A phenylalanine one residue from the end of the chain marks this site on a DinB-like domain-containing protein from Planococcaceae. It lies in a loop, while much of the remaining site is helical and mixes histidines, acids and nonpolar side chains.

Target sequence: MNTYLRNTFHQIQFTINSIKALIEIVDESDFQIAPIEKKRTVGELVSHLAIICKADLRIIGQASMEEMNAFYELNTVNSKKEMLEQLNEGYEELVCYYESIPDVINTVTSYWGTTYSYFEWLLEILAHLNHHRAQLHLYITLLGKEQAVMLFE

The starting binder has three helices and 67 residues: HLSEEEREDEAEDMYQQFVILARSFAAAEDGDDEEDDRLFNAFQDFLDRLKAARGRLSRFFDDWDAH

In silico complex, binder last:
């Protein structure tokens, strides 16, 4: 694996570990709360975060809209244990997929027509994880939970 | 009504993550110089797109999540 890929996966792994730490702070009794009106509940946000790697990897693998809809239906998770498991599995799937790519500068097009290189798609996944981590961090703050999670290396 | 202030913190946090990544690339050595150059250019292209979305990151990812 090229050093650029290895360093990017190191940041993805750090981000996932910090997300797992934030999820540990959340109580399952809070899952029904929508801390911001008309936005996701806590449970909906954590469930979405848990499957980002698996979902985005399938998009990179050229899944159709119908295949993605089926994926979301089959991979809704409702417990912190399942959410943590999905994060770990998603990271491992992502690493394995990228180890198999001969040249990550080659491009792939999503079902809605966006074309990026495999490397650019990996950077999008890191940004996607960071975005929803920031939302979860905000939710935890709004819920008044104590937090001492390191968000940056 | 803390959303705007928290959005600015989110944008700063996002860019900090990519600053850390960029520093790791600057410390990298060895390997295929042509491959590294292409990957660095792809990183710069991505960073330019992310910067263009600044102030609109929530909308950018809301659009992405719709897929």
């Amino acid at each position: 694996m090229n050093t650029y890929l290895r360093n990017t996966f190191h940041q993805i792994q750090f981000t996932i570990n910090s997300i797992k730490a934030l999820i540990e702070i959340v109580d399952e009794s809070d899952f029904q709360i929508a801390p911001i009106e008309k936005k996701r509940t806590v449970g909906e946000l954590v469930s979405h975060l848990a499957i980002i790697c698996k979902a985005d990897l399938r998009i990179i693998g050229q899944a159709s809209m119908e295949e993605m809809n089926a994926f979301y239906e089959l991979n809704t998770v409702n417990s912190k244990k399942e959410m943590l498991e999905q994060l770990n599995e998603g990271y491992e799937e992502l690493v394995c997929y990228y180890e198999s790519i001969p040249d990550v500068i080659n491009t792939v097009t999503s079902y809605w027509g966006t074309t990026y290189s495999y490397f650019e798609w990996l950077l999008e996944i890191l940004a996607h994880l960071n975005h929803h981590r920031a939302q979860l961090h905000l939710y935890i703050t709004l819920l008044g939970k104590e937090q001492a999670v390191m968000l940056f290396e | 009504h803390l959303s705007e202030e928290e959005r600015e913190d989110e944008a700063e946090d996002m860019y900090q993550q990519f600053v850390i990544l960029a520093r790791s690339f600057a410390a990298a050595e060895d390997g295929d110089d042509e491959e590294d150059d292409r990957l660095f250019n792809a990183f710069q292209d991505f960073l330019d797109r992310l910067k263009a979305a600044r102030g609109r990151l929530s909308r950018f990812f809301d659009d992405w999540d719709a897929h």

All structures are models, and every verdict on binding is a prediction drawn from them, not a measurement. Substitutions are always in the binder, and each mutant is built from and compared with the working design, the best so far.

## Mutant 1: positions 16 and 17

For the Q16R/Q17T mutant, binding probably improves. In helix 1, Thr17 trades glutamine's hydrogen bond to target Gln11 for one to target Asn130, and stays against target Leu126. Arg16 rests on target Phe152, as glutamine did. The short threonine may suit this spot, though neither substitution is tested alone. Both carry forward.

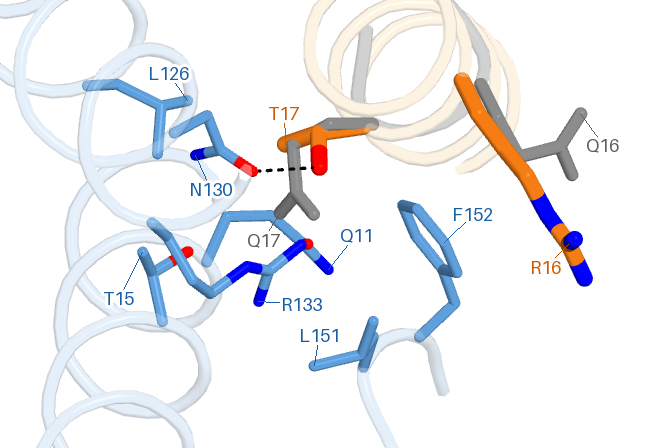
Q17T and Q16R near target Gln11, Leu126, Asn130 and Phe152, with old side chains gray, new ones orange and target residues blue. Each close-up shows one of several predicted models, with close polar atoms joined by dashes; the text follows the consensus of the predictions, so the two can differ.

## Mutant 2: positions 13, 39, 58 and 61

Next to the working design, D13Q/L39R/S58K/F61L is predicted to bind far worse. It has no reliable placement, so only the old contacts offer clues. Binder Leu39 lay against target Tyr4 and Phe119, an aromatic patch probably unsuited to arginine's charge. Binder Phe61 covered target Ala127, His128 and His131, where leucine offers less surface.

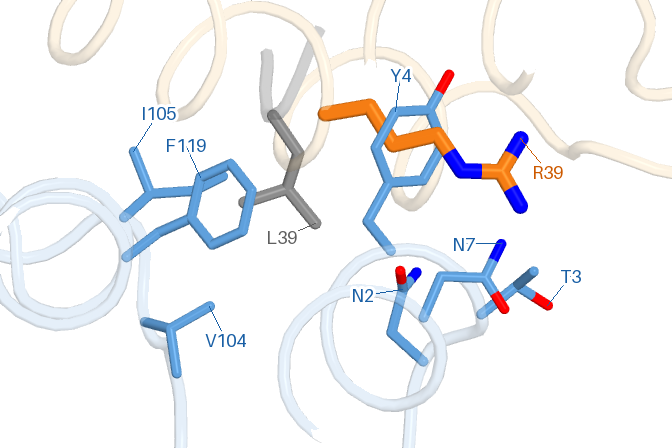
L39R overlaid on the earlier pose, near target Asn2, Tyr4 and Phe119.

## Mutant 3: positions 39, 40, 45 and 57

Introduced together, L39Q, F40Y, D45E and L57V produce a large predicted loss in binding. In helix 2, Gln39 hydrogen-bonds to target Asn2 but puts a polar amide against the aromatic patch. Tyr40 only grazes target Tyr4, and Glu45 brings negative charge near target Glu120. Any of these could hurt; position 57 makes no lasting contact.

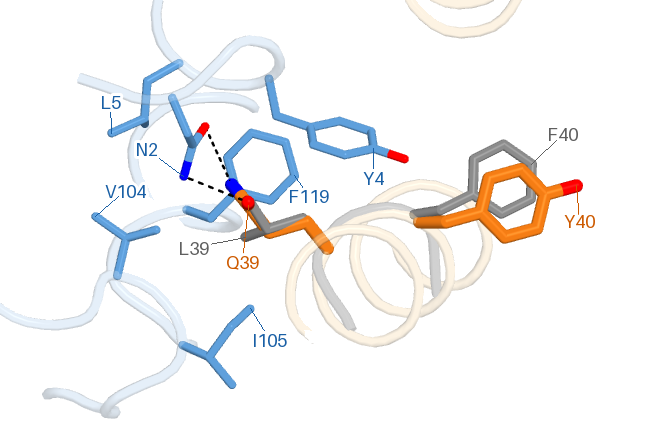
L39Q and F40Y near target Asn2, Tyr4, Ile105 and Phe119.

## Mutant 4: positions 10, 25, 43 and 57

For E10D/F25W/F43Q/L57Y, binding probably deteriorates sharply. The model finds no dependable arrangement. Binder Phe25 sat against target Tyr4 and Asn7, where tryptophan may be too bulky, and binder Phe43 covered target Leu123, a nonpolar partner ill matched to glutamine.

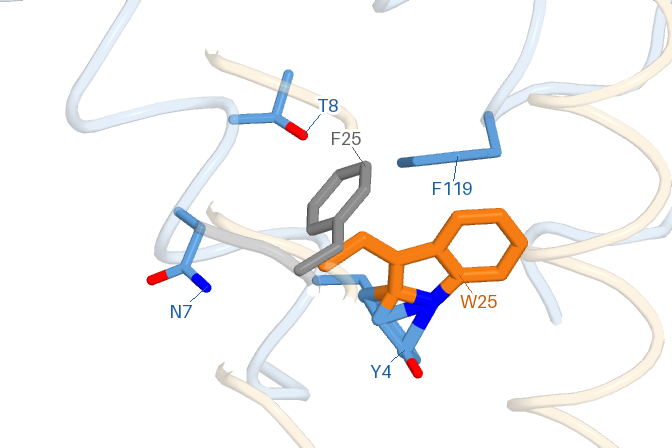
F25W near target Tyr4, Asn7 and Phe119.

## Mutant 5: positions 16 and 18

Against the working design, R16L/F18N is expected to bind far worse. Leu16 still meets target Phe152, but Asn18 loses phenylalanine's hold on target Leu123, Leu126 and Ala127. Uncovering this hydrophobic surface is the likelier cause.

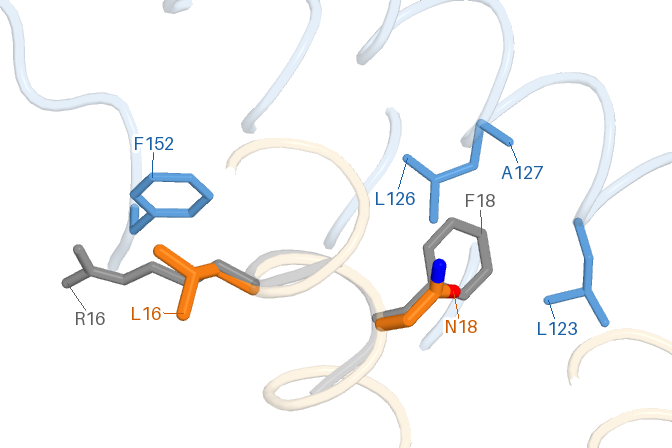
F18N and R16L near target Leu123, Leu126, Ala127 and Phe152.

## Mutant 6: positions 60 and 64

F60Y with W64M produces a predicted gain in binding. In helix 3, Met64 leaves tryptophan's contacts with target Asp56 and His128, keeps target Glu124 and reaches target Trp112. Tyr60 only brushes the target. A flexible methionine may settle more easily here, though the contacts do not clearly explain the gain. Both carry forward.

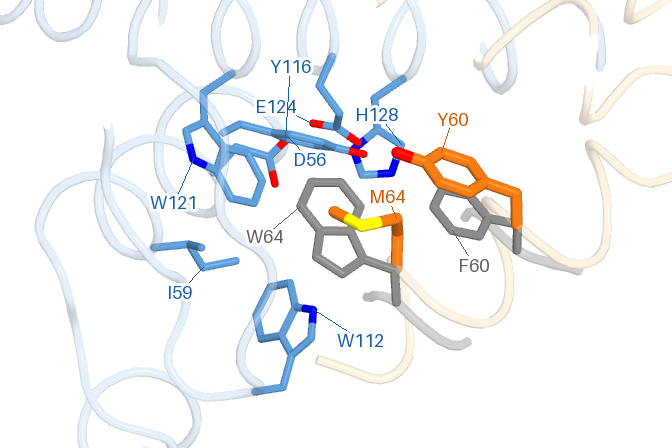
W64M and F60Y near target Trp112, Tyr116, Glu124 and His128.

## Mutant 7: positions 13, 16, 36 and 67

For D13Q/R16Q/D36S/H67R, binding probably falls steeply, and no trustworthy pose emerges. Binder Asp36 had hydrogen-bonded to target Asn2, binder His67 had engaged target Tyr72, Tyr111 and Trp112, and positions 13 and 16 had flanked target Phe152. With several regions disturbed, the cause is unresolved.

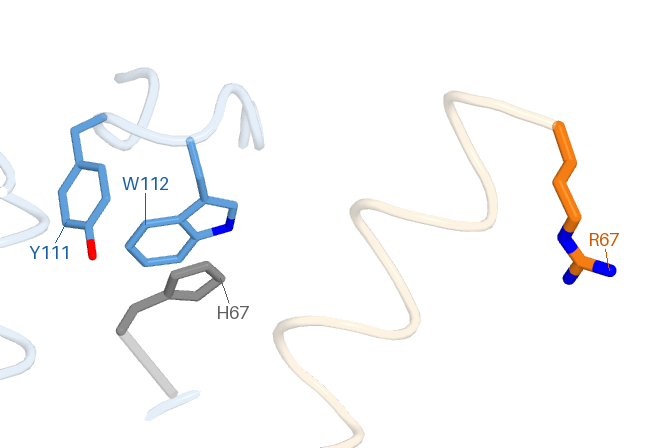
H67R overlaid on the earlier pose, near target Tyr111 and Trp112.

## Mutant 8: positions 5, 10, 14 and 67

Compared with the working design, E5Q/E10S/M14V/H67R is predicted to bind better. Gln5 reaches target Leu138, Ser10 hydrogen-bonds to target His131, and Val14 adds contact with the same histidine. Smaller side chains may let helix 1 sit closer. Terminal Arg67 gives up target Tyr111 but forms a salt bridge with target Glu124, so H67R is tolerable in this company. All four carry forward.

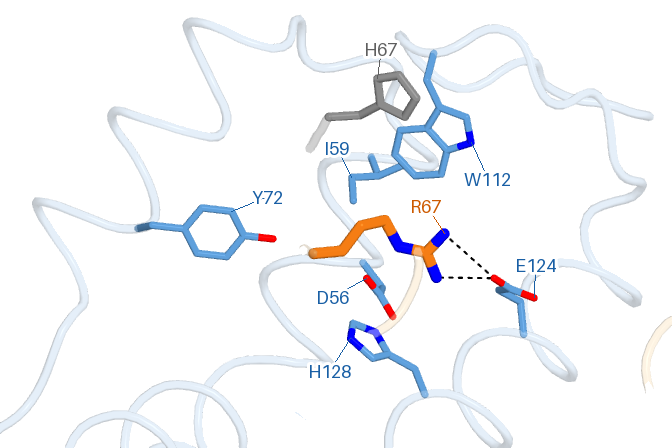
H67R near target Tyr72, Trp112 and Glu124, with the old binder overlaid on the new pose.

## Mutant 9: positions 36 and 63

Adding D36S and D63E produces a large predicted loss, with no credible placement. Binder Asp63 had no stable partner, whereas binder Asp36 engaged target Asn2 and Tyr4. Serine may be too short to do so. Its presence in mutant 7 as well strengthens the suspicion without proving it.

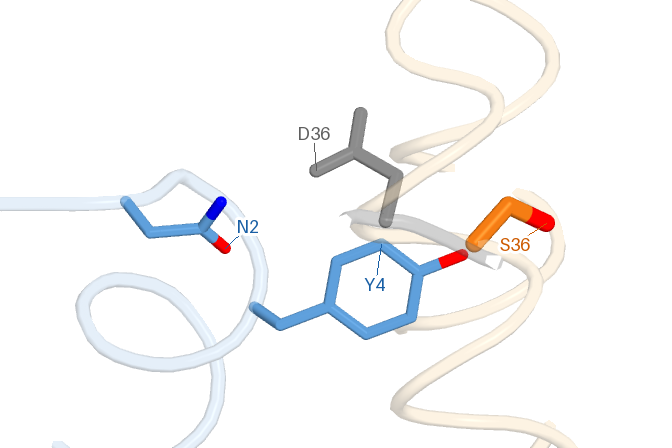
D36S overlaid on the earlier pose, near target Asn2 and Tyr4.

## Mutant 10: positions 60 and 64

For Y60L/M64W, binding probably deteriorates. In the working design, Tyr60 now hydrogen-bonds to target Glu124, which leucine cannot do. Trp64 keeps methionine's partners, target Ala127, His128 and His131, and bonds to target Glu124 itself, yet the pair does not compensate. As in mutant 6, the predictions prefer tyrosine with methionine.

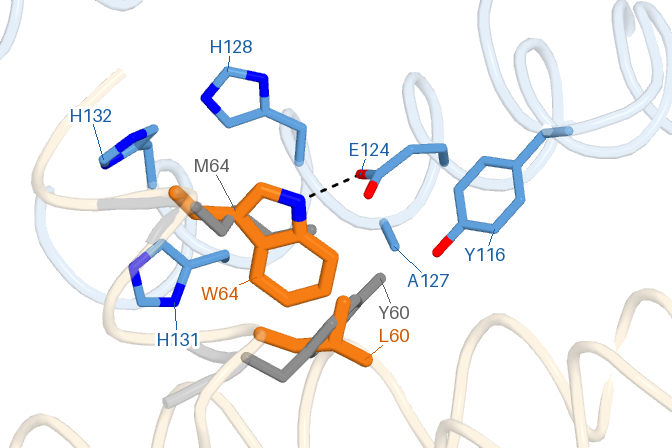
M64W and Y60L near target Glu124, Ala127, His128 and His131.

## Mutant 11: positions 21 and 49

Beside the working design, L21D/R49Y is expected to bind far worse. Its position on the target is uncertain. Binder Leu21 nestled against target Asn7, Thr8 and Gln11, where burying aspartate's charge would probably be costly. Tyrosine also cannot reproduce binder Arg49's salt bridge with target Glu120.

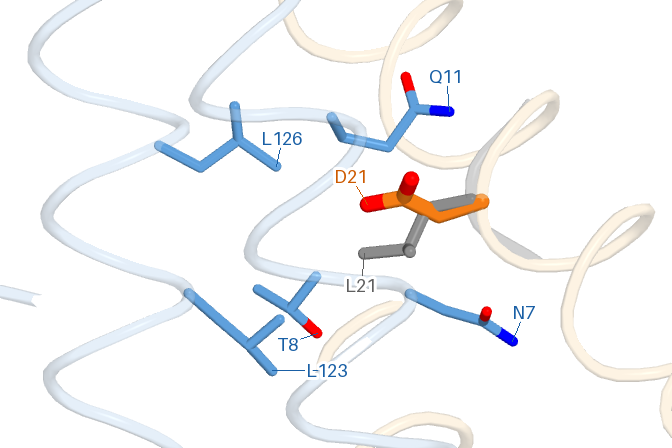
L21D near target Asn7, Thr8 and Gln11.

## Mutant 12: positions 6 and 65

E6D with D65A produces a predicted loss in binding. Binder Glu6 spanned target Ile36, Lys39, Gln135 and Leu138; the shorter aspartate only skims the leucine. Ala65 forfeits a salt bridge to target Arg40 and hydrogen bonds to target His131 and Gln135. Either loss could account for the result.

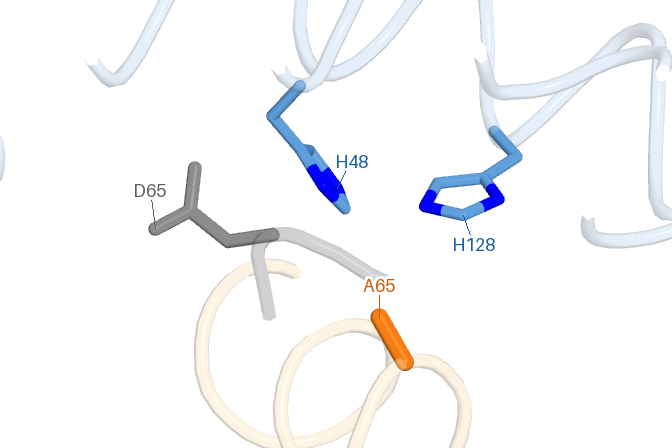
D65A near target His48 and His128, with the old binder overlaid on the new pose.

## Mutant 13: positions 6 and 9

For E6K/D9Q, binding probably persists about unchanged. Lys6 loses the salt bridge to target Lys39 but still lies along target Ile36, Gln135 and Leu138, while position 9 stays peripheral. This suggests that reach matters more than charge at position 6. The working design stays as it is.

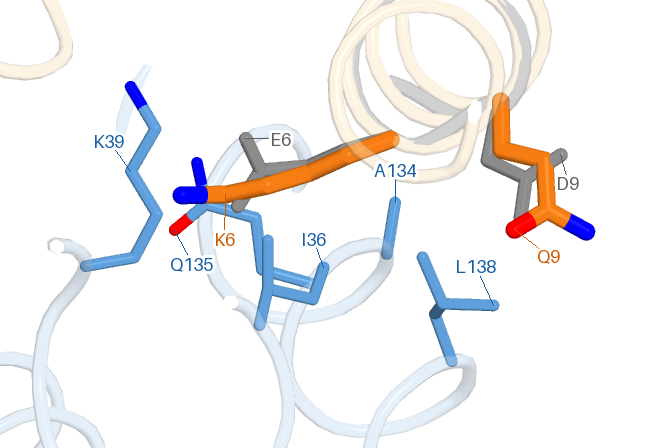
E6K and D9Q near target Ile36, Lys39, Gln135 and Leu138.

## Mutant 14: positions 10 and 67

Relative to the working design, S10V/R67K is predicted to bind worse. Val10 still touches target His131 but has no hydroxyl to bond with it. Lys67 retains the salt bridge to target Glu124, yet shifts from target Tyr72 and Trp112 toward target His128. Arginine's flat guanidinium may suit the tryptophan better.

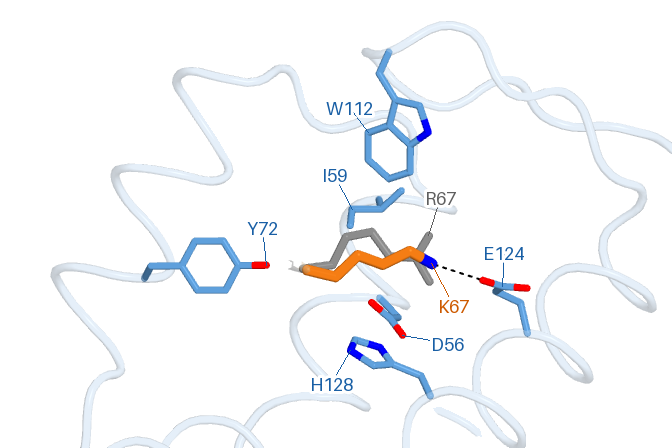
R67K near target Tyr72, Trp112, Glu124 and His128.

## Mutant 15: positions 13 and 16

Introducing D13F and R16V produces a predicted drop in binding. Phe13 gains target His137 and Leu151 but loses aspartate's hydrogen bond to target Asn130 and salt bridge to target Arg133. Val16 remains on target Phe152. The extra nonpolar contact may not repay the lost polar pairing.

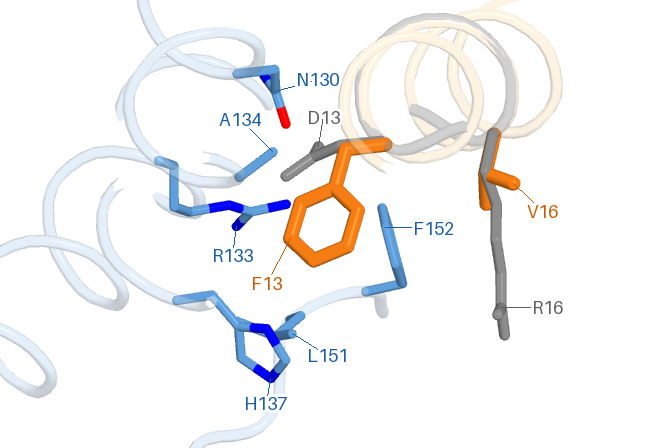
D13F and R16V near target Asn130, Arg133, His137 and Phe152.

## Mutant 16: positions 16 and 25

For R16A/F25S, binding probably deteriorates greatly. Ala16 still touches target Phe152. Ser25 hydrogen-bonds to target Asn7 and remains beside target Tyr4, but no longer reaches target Phe119. A small hydroxyl is probably a poor substitute for the ring, though the shortened position 16 may contribute.

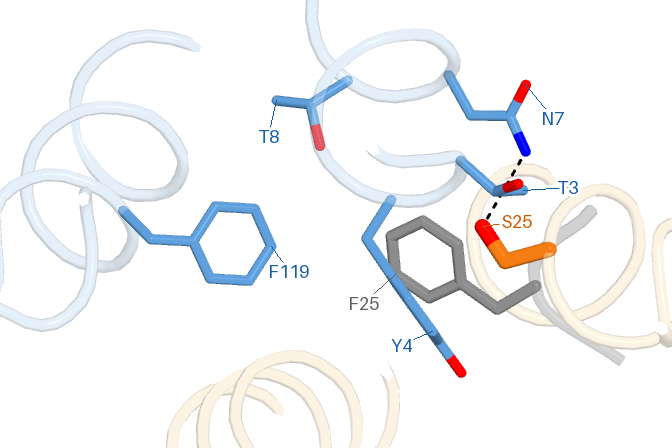
F25S near target Tyr4, Asn7 and Phe119.

## Mutant 17: positions 6, 11, 13 and 45

Next to the working design, E6L/A11I/D13Q/D45R is expected to bind better. Leu6 keeps glutamate's neighbours without its polar bonds, plausibly suiting target Ile36 and Leu138. Gln13 replaces the salt bridge to target Arg133 with a hydrogen bond; the losses in mutants 2 and 7 therefore need not reflect D13Q. Arg45 grazes the oppositely charged target Glu120, and Ile11 has no lasting target contact. All four carry forward, with no single one established as the cause.

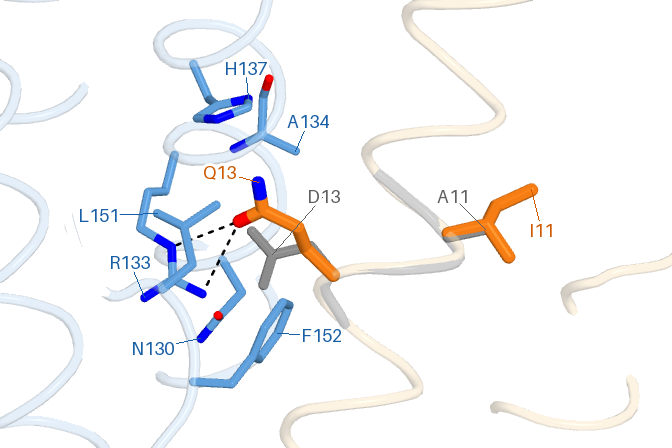
D13Q and A11I, with target Asn130, Arg133, Ala134 and Phe152.

## What the target wants

Mutant 17 is the best design overall, with a confidently modelled interface and far better predicted binding than the start.

Final sequence: HLSEQLREDSIEQVYRTFVILARSFAAAEDGDDEEDDRLFNAFQRFLDRLKAARGRLSRYFDDMDAR

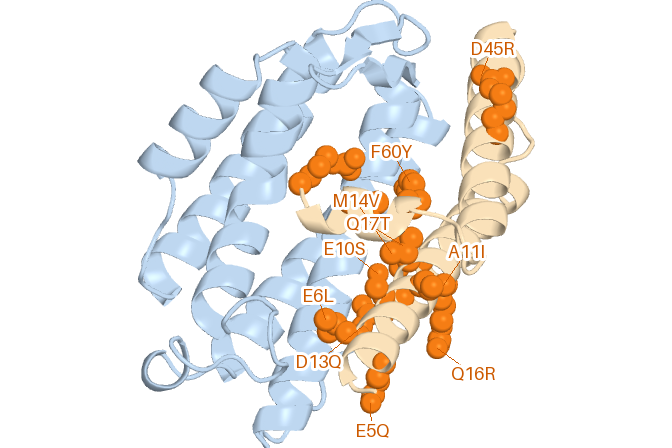
The final complex, with the target pale blue, the binder pale orange and side chains that differ from the start as orange spheres.

The predictions favor a nonpolar core: binder Phe18, Phe43 and Phe46 around target Leu123, binder Phe25, Leu39 and Phe40 around target Tyr4, and binder Leu21 beside target Thr8. In helix 1, they favor compact Ser10, Val14 and Thr17 along target Asn130 and His131, a polar residue at 13 facing target Arg133, Arg16 on target Phe152, and enough reach at 6 to meet target Ile36 and Leu138.

Around that core, the preferred designs keep binder Asp36 for target Asn2 and binder Asp65 for target Arg40. Binder Tyr60 and Arg67 pair with target Glu124, while flexible binder Met64 lies across target His128 and His131.

The predictions disfavor polar or charged replacements in the core, shortening the acids at 6, 36 and 65, and placing negative charge near target Glu120. Because the substitutions come in groups, each single-position preference remains an inference.